Client: The target is a HicB-like antitoxin domain-containing protein from Bacteroidota: MSKVVDSRNSVILEKTDEGYSAYLPDLPGCISTGRTIAEIKSNIKDAIDFHIEGMRIENMPIPGKFDREFDLSFKMDVASLFEWFSGILTKSGVSRLTGMNQSLISQYVSGSKSPSGKQTKRIERALHNLGQELLEIEL

My starting minibinder has 84 residues: DEEIKAMFRGLAKPDVSDPEDFEEAIELFFDIIEELYKSGKISKRAAEQSKESVKEIAKDNDPDEASRIFKVFVNVLKSLLKNL

The two are predicted to dock like this:
């Protein structure tokens, strides 16, 4: 299976005590904060635009991924994701959703274990499936 | 938040062309990033990436280029602080 190069710019979201922080591996120095996921998504887009405009003003070379219209991929490490979920789903709920042992879920949340790429995709797939089911519901 | 903004006002001086002033500005930038981290506003990784980016430009053989790049980072920091 050939590797597909992700042309989108990755934004790393992390839970903090006051909300969230964001940074981009491919645009060093560009950071932002926000109190909710919606707010940080908006704030980091503004921060990127500000950073790139500043680079243009200073006649710096613009990385090619940012020299045109670009899409963002918002990524969150598993520990941060489960911290977000702790206000929504229990660890047993996540265990049932993913089919993973609750003890293993606790280890991922604490950071004492890091999921493999396979395990990360399994978690992501389960969450995406839940999201699709929820979108099918009308009240 | 006012304490961090007060530290930033010291950083936002218009002239960083003097090598000694530039190094002092970098140290103040690091102090501000560290305070943002300690107060729970940014993650450790975001703080480390930001500091490392500044360290990389401080190694530049062209001081004028390094100063221009640093201004970009300071302006991003200014934007972040306005959102606090």
């Amino acid at each position: 299976m050939s590797k597909v190069v992700d042309s989108r710019n990755s934004v790393i979201l992390e839970k903090t005590d006051e909300g969230y922080s964001a940074y981009l591996p491919d645009l060093p120095g560009c950071i932002s904060t926000g109190r909710t996921i919606a707010e940080i998504k908006s704030n980091i887009k503004d921060a990127i635009d500000f950073h790139i405009e500043g680079m243009r003003i200073e006649n710096m070379p613009i990385p090619g991924k940012f020299d045109r219209e670009f899409d963002l991929s918002f990524k969150m490490d598993v520990a941060s994701l489960f911290e977000w979920f702790s206000g929504i789903l229990t660890k047993s709920g996540v265990s049932r959703l993913t089919g993973m042992n609750q003890s293993l879920i606790s280890q991922y949340v604490s950071g004492s274990k890091s999921p493999s790429g396979k395990q990360t995709k399994r978690i992501e797939r389960a969450l995406h499936n839940l999201g699709q089911e929820l979108l099918e519901i009308e009240l | 938040d006012e304490e961090i903004k007060a530290m930033f006002r010291g950083l936002a001086k218009p002239d960083v062309s003097d090598p000694e002033d530039f190094e002092e500005a970098i140290e103040l930038f690091f102090d501000i990033i560290e305070e943002l981290y300690k107060s729970g506003k940014i993650s450790k990784r975001a703080a480390e990436q930001s500091k490392e980016s500044v360290k990389e430009i401080a190694k530049d053989n062209d001081p004028d280029e390094a100063s221009r790049i640093f201004k970009v980072f300071v302006n991003v920091l200014k934007s972040l602080l306005k959102n606090l």

Where do they meet?

Consultant: The binder's loop at 40–43 and helix 3 lie against target E14, E18, S21 and Y23. Binder helix 4 covers the target strand at I31–T33 and the helix bearing F50, H51 and G54. All structures and binding verdicts here come from computation, not experiment.

Client: What verdict would you give binder replacements S to K at position 39 and A to P at position 46?

Consultant: S39 grazes target E18, and A46 rests on target Y23. Unfavourable; predicted binding goes down. P46 adds target I31, but proline may strain helix 3. Either replacement could be responsible.

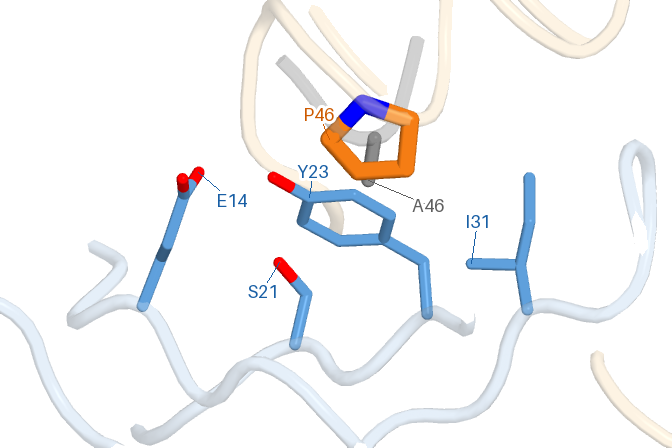
A to P at position 46 near target Y23 and I31, with the old side chain gray, the new orange and target residues blue. Only one of the repeated predictions is pictured each time, with dashes for its possible hydrogen bonds; the discussion ignores those that don't recur across predictions.

Client: Would N to K at position 75 with L to F at position 80 be worth keeping?

Consultant: N75 touches target F50, and L80 spans target I31–T33. No, predicted binding declines. K75 shifts to target G54 and F80 loses I31, suggesting poorer hydrophobic packing.

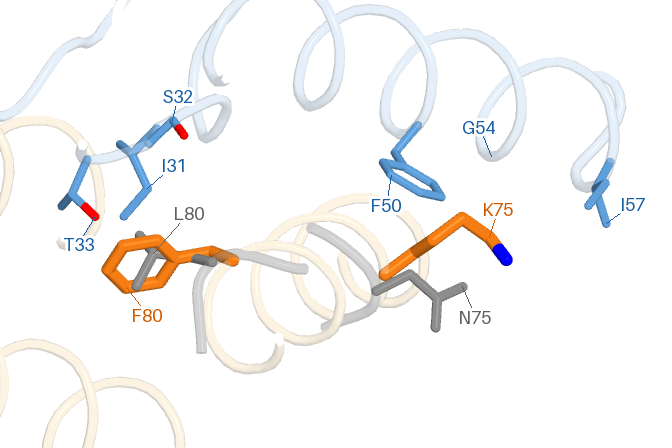
N to K at position 75 and L to F at position 80, near target I31, F50 and G54.

Client: Imagine only V to F at position 76. How does affinity compare with the reference, our best design so far?

Consultant: V76 in helix 4 meets target H51. Predicted affinity is comparable. The ring adds target C30, I31, A47 and F50, perhaps offset by contacts lost nearby.

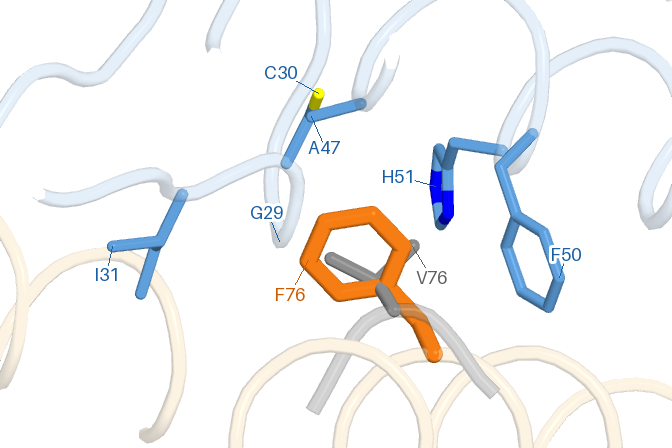
V to F at position 76, near target I31, F50 and H51.

Client: Your verdict on S to Q at position 39 with G to S at position 40?

Consultant: S39 grazes target E18; G40's backbone hydrogen-bonds to target T16, D17 and E18. Unfavourable; modelled binding drops. S40 still bonds to T16 and D17, but the backbone pairing disappears. The loop may need glycine's flexibility.

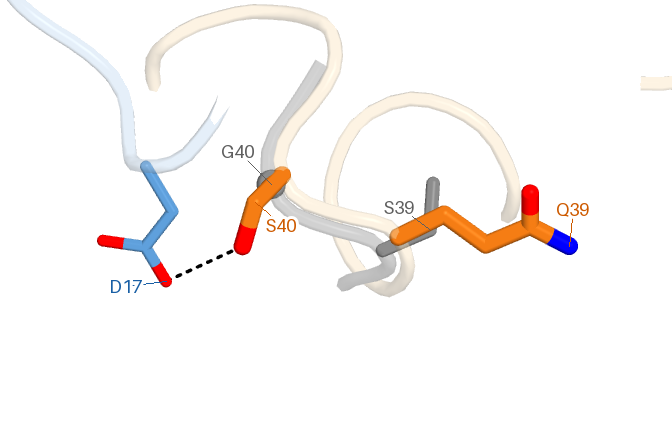
S to Q at position 39 and G to S at position 40, near target D17.

Client: Would you keep R to I at position 68 with L to I at position 80?

Consultant: R68 lies against target E58, and L80 along the target strand. No, expected binding declines. I68 retains E58, while I80 loses target T33. Lost positive charge or reduced strand coverage could explain it.

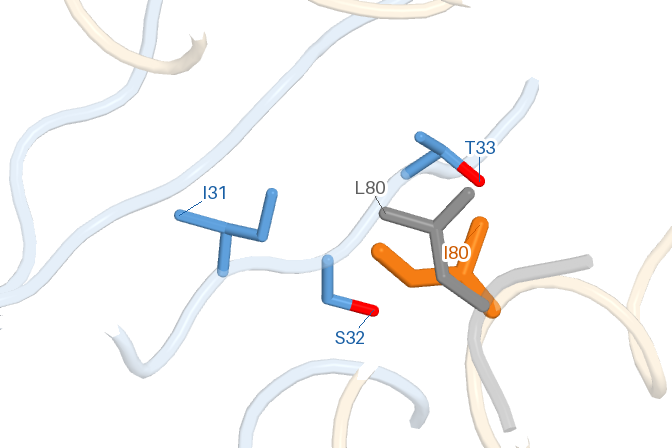
L to I at position 80, near target I31–T33.

Client: How would I to L at position 33 compare?

Consultant: I33 in helix 2 only brushes target I31. Predicted affinity is roughly unchanged. Leucine stays equally peripheral, which is probably why.

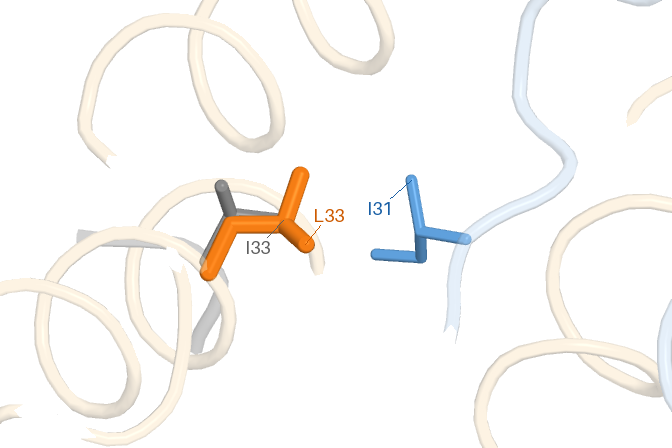
I to L at position 33, near target I31.

Client: What is the verdict on K to R at position 41?

Consultant: K41 forms a salt bridge with target E18. Neutral; predicted binding is flat. Arginine touches E18 without the bridge, suggesting that the charge pair contributes little.

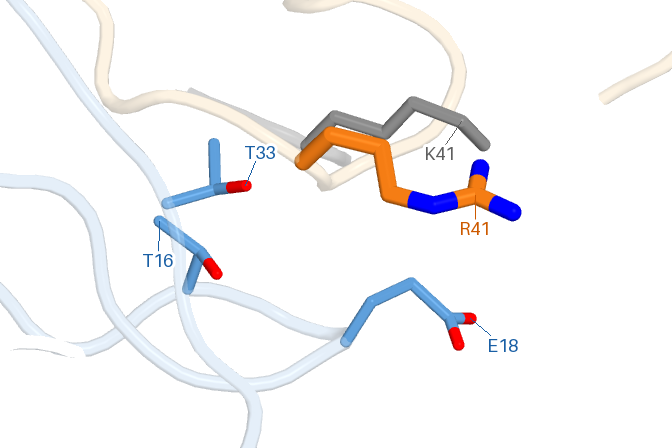
K to R at position 41, near target E18.

Client: Is A to V at position 46 worth adopting?

Consultant: A46, early in helix 3, sits on target Y23. Yes, predicted binding improves, and this design becomes the reference. Valine reaches target S21, A22 and I31 too. Its two extra methyl groups plausibly fill a small hollow against the strands.

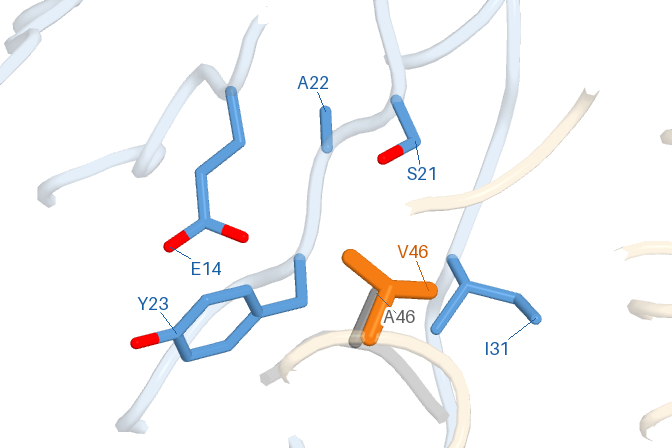
A to V at position 46, near target S21, A22, Y23 and I31.

Client: Imagine I to H at position 42 with K to G at position 82. How does that compare?

Consultant: I42 touches target S21, and K82 skims target F50. Computed affinity is comparable. H42 meets target I31 instead and G82 has no lasting contact, so neither original side chain seems essential.

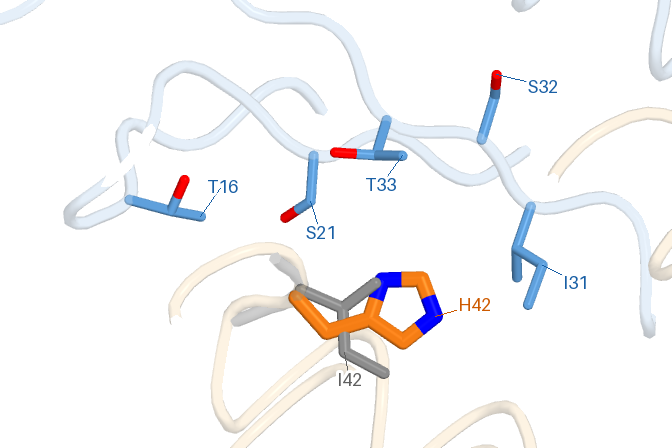
I to H at position 42, near target S21 and I31.

Client: How do you judge V to L at position 72?

Consultant: V72 nestles against target H51, G54 and M55. Unfavourable; predicted binding falls. Leucine adds target M60, but binder residues 53, 71 and 83 lose contacts. Extra length may push the closely packed helices apart.

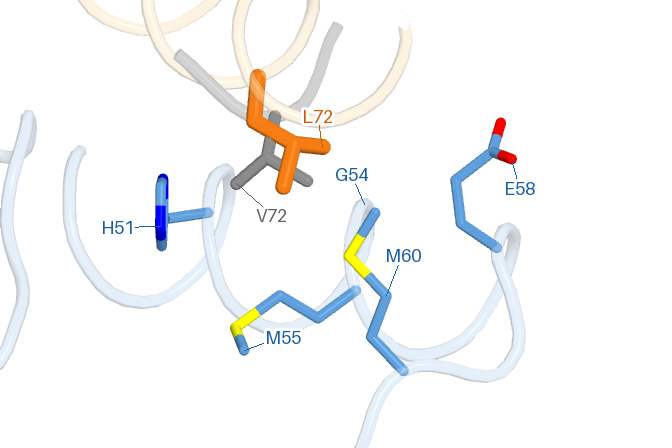
V to L at position 72, near target H51, G54, M55 and M60.

Client: Would L to F at position 84 be worth keeping?

Consultant: The terminal L84 hardly reaches target T33. Not especially; predicted binding barely changes. Phenylalanine only skims T33 and target R35, probably burying little surface.

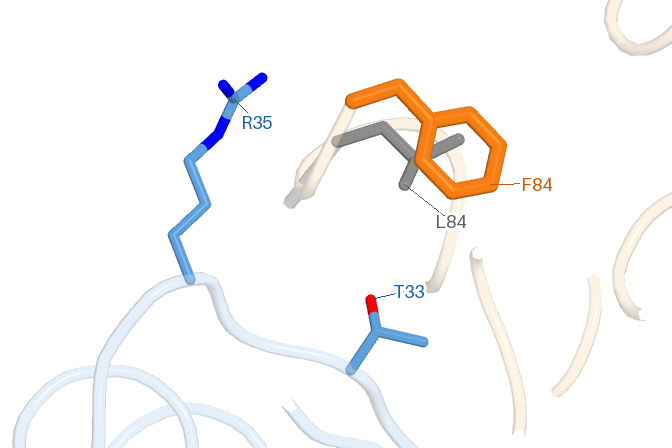
L to F at position 84, near target T33 and R35.

Client: How would a design with S to H at position 53 and N to D at position 75 compare?

Consultant: S53 touches target P28 and bonds to target G29's backbone; N75 rests on target F50 and bonds to its backbone. Expected affinity is similar. H53 keeps only P28 and D75 disengages, so those hydrogen bonds look dispensable.

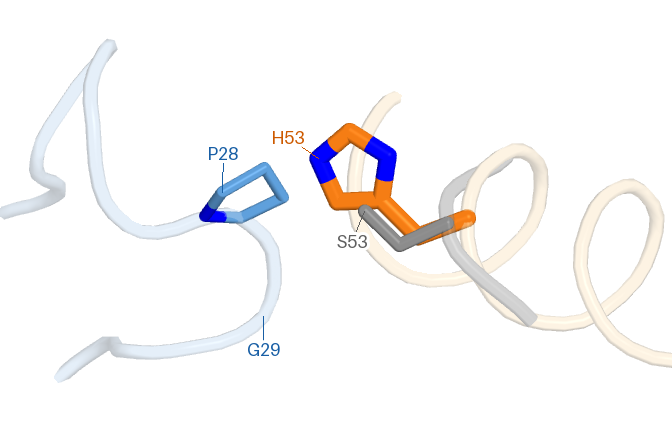
S to H at position 53, near target P28 and G29.

Client: Your verdict on N to H at position 75 alone?

Consultant: N75 again starts on target F50. Neutral; modelled binding holds level. Histidine touches F50 and target G54 and swaps the backbone bond for one to target E53, apparently an even trade.

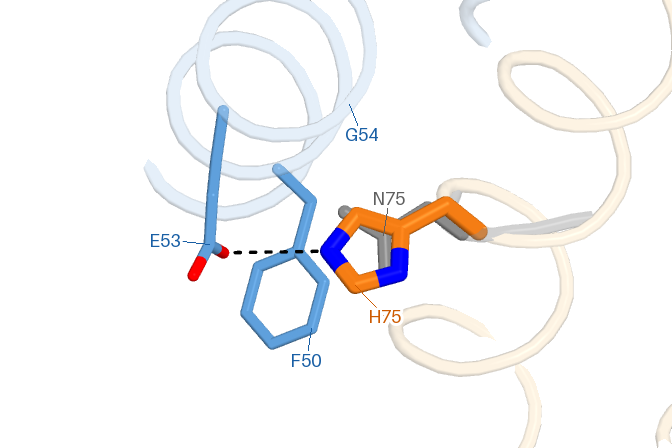
N to H at position 75, near target F50, E53 and G54.

Client: Should I adopt V to S at position 76 with N to H at position 83?

Consultant: V76 now contacts target C30, I31 and H51; N83 bonds to target N43. Not especially; predicted binding hardly moves. S76 keeps only H51, while H83 and binder S79 bond to target D46. New polar contacts may offset lost packing.

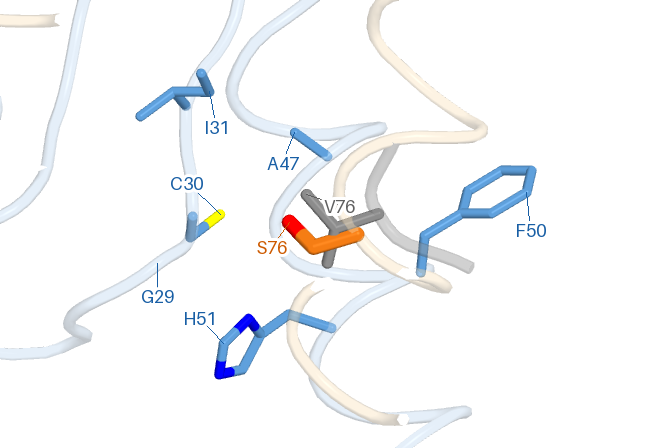
V to S at position 76, near target C30, I31 and H51.

Client: Picture K to R at position 41 with F to Y at position 73. What happens to affinity?

Consultant: K41 pairs with target E18; F73 lies against target P28, G29 and H51. Predicted affinity is comparable. R41 makes only glancing contacts, and tyrosine keeps the ring's partners, suggesting room for its hydroxyl.

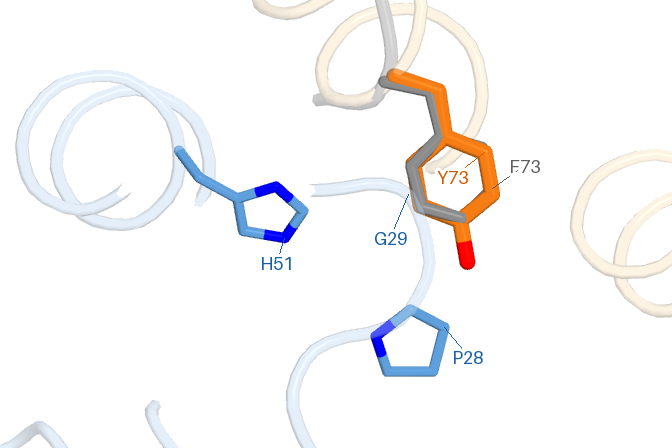
F to Y at position 73, near target P28, G29 and H51.

Client: What verdict for K to R at position 71 with N to R at position 83?

Consultant: K71 touches target E58, and N83 bonds to target N43. Neutral; computed binding is flat. The arginines form salt bridges with target E58 and D46 respectively, perhaps only repaying the cost of shedding water.

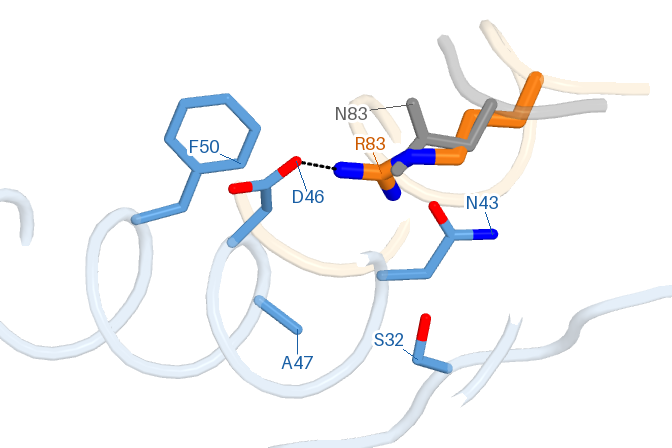
N to R at position 83, near target N43 and D46.

Client: Would you keep S to N at position 53 with I to T at position 69?

Consultant: S53 contacts target P28 and G29; I69 leans on target M60. Yes, predicted binding improves, making this the reference. Both new residues merely graze those partners, while binder N75 gains target E53 and G54, and binder K78 gains target F50. Helix 4 may settle differently, but the contacts give no clear explanation, and neither replacement alone can take credit.

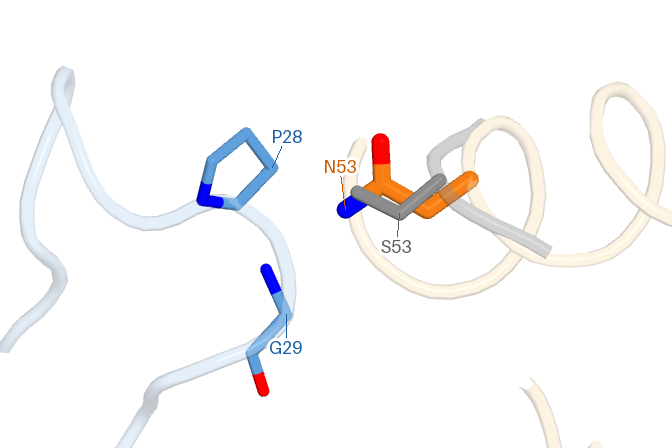
S to N at position 53, near target P28 and G29.

Client: Imagine changing only V to Y at position 46. How does it compare?

Consultant: V46 sits against target Y23 and I31. Predicted affinity is lower than the reference's. Tyrosine keeps both, but binder I42 and S43 lose contacts with target S21 and E14. The bulky ring probably displaces that loop.

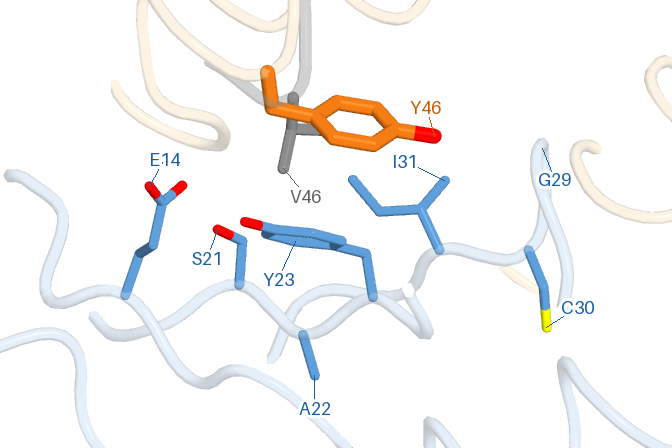
V to Y at position 46, near target E14, S21, Y23 and I31.

Client: And your verdict on R to K at position 68?

Consultant: R68 touches target E58 and bonds to its backbone. Neutral; predicted binding is steady. Lysine loses the bond but keeps the contact and charge, which may suffice.

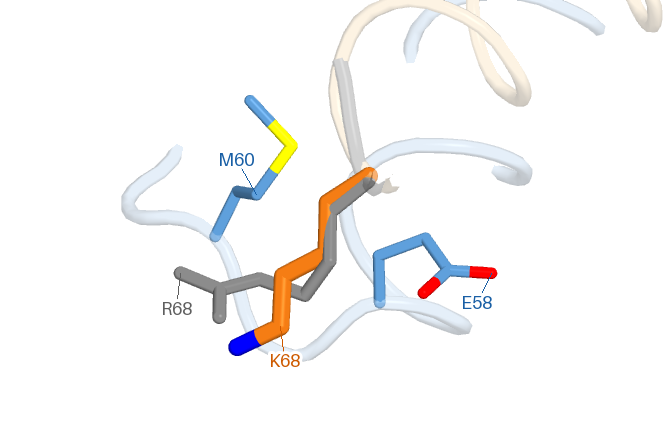
R to K at position 68, near target E58 and M60.

Client: Which design comes out best?

Consultant: The one carrying A to V at position 46, S to N at position 53 and I to T at position 69. It is predicted to bind better than the start, with a confidently modelled interface: DEEIKAMFRGLAKPDVSDPEDFEEAIELFFDIIEELYKSGKISKRVAEQSKENVKEIAKDNDPDEASRTFKVFVNVLKSLLKNL

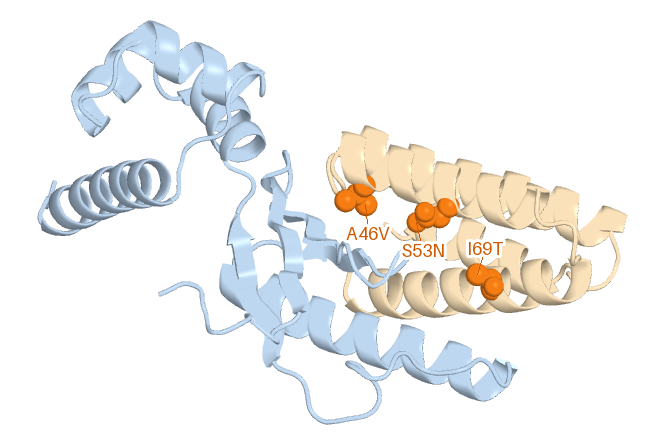
The final complex, with the target pale blue, the binder pale orange and side chains that differ from the start as orange spheres.

Client: So what does this target want from a binder?

Consultant: The predictions favor snug, modestly sized hydrophobic side chains: valine at 46 against target Y23 and I31, valine at 72 against target H51, G54 and M55, and probably leucine at 80 across target I31–T33. They also favor N53 and T69 together, and probably glycine at 40 for backbone pairing. Binder positions 41, 76 and 83 appear tolerant, and extra salt bridges bring no evident gain. They argue against tyrosine or possibly proline at 46, and against leucine at 72, where a longer reach comes with contacts lost elsewhere.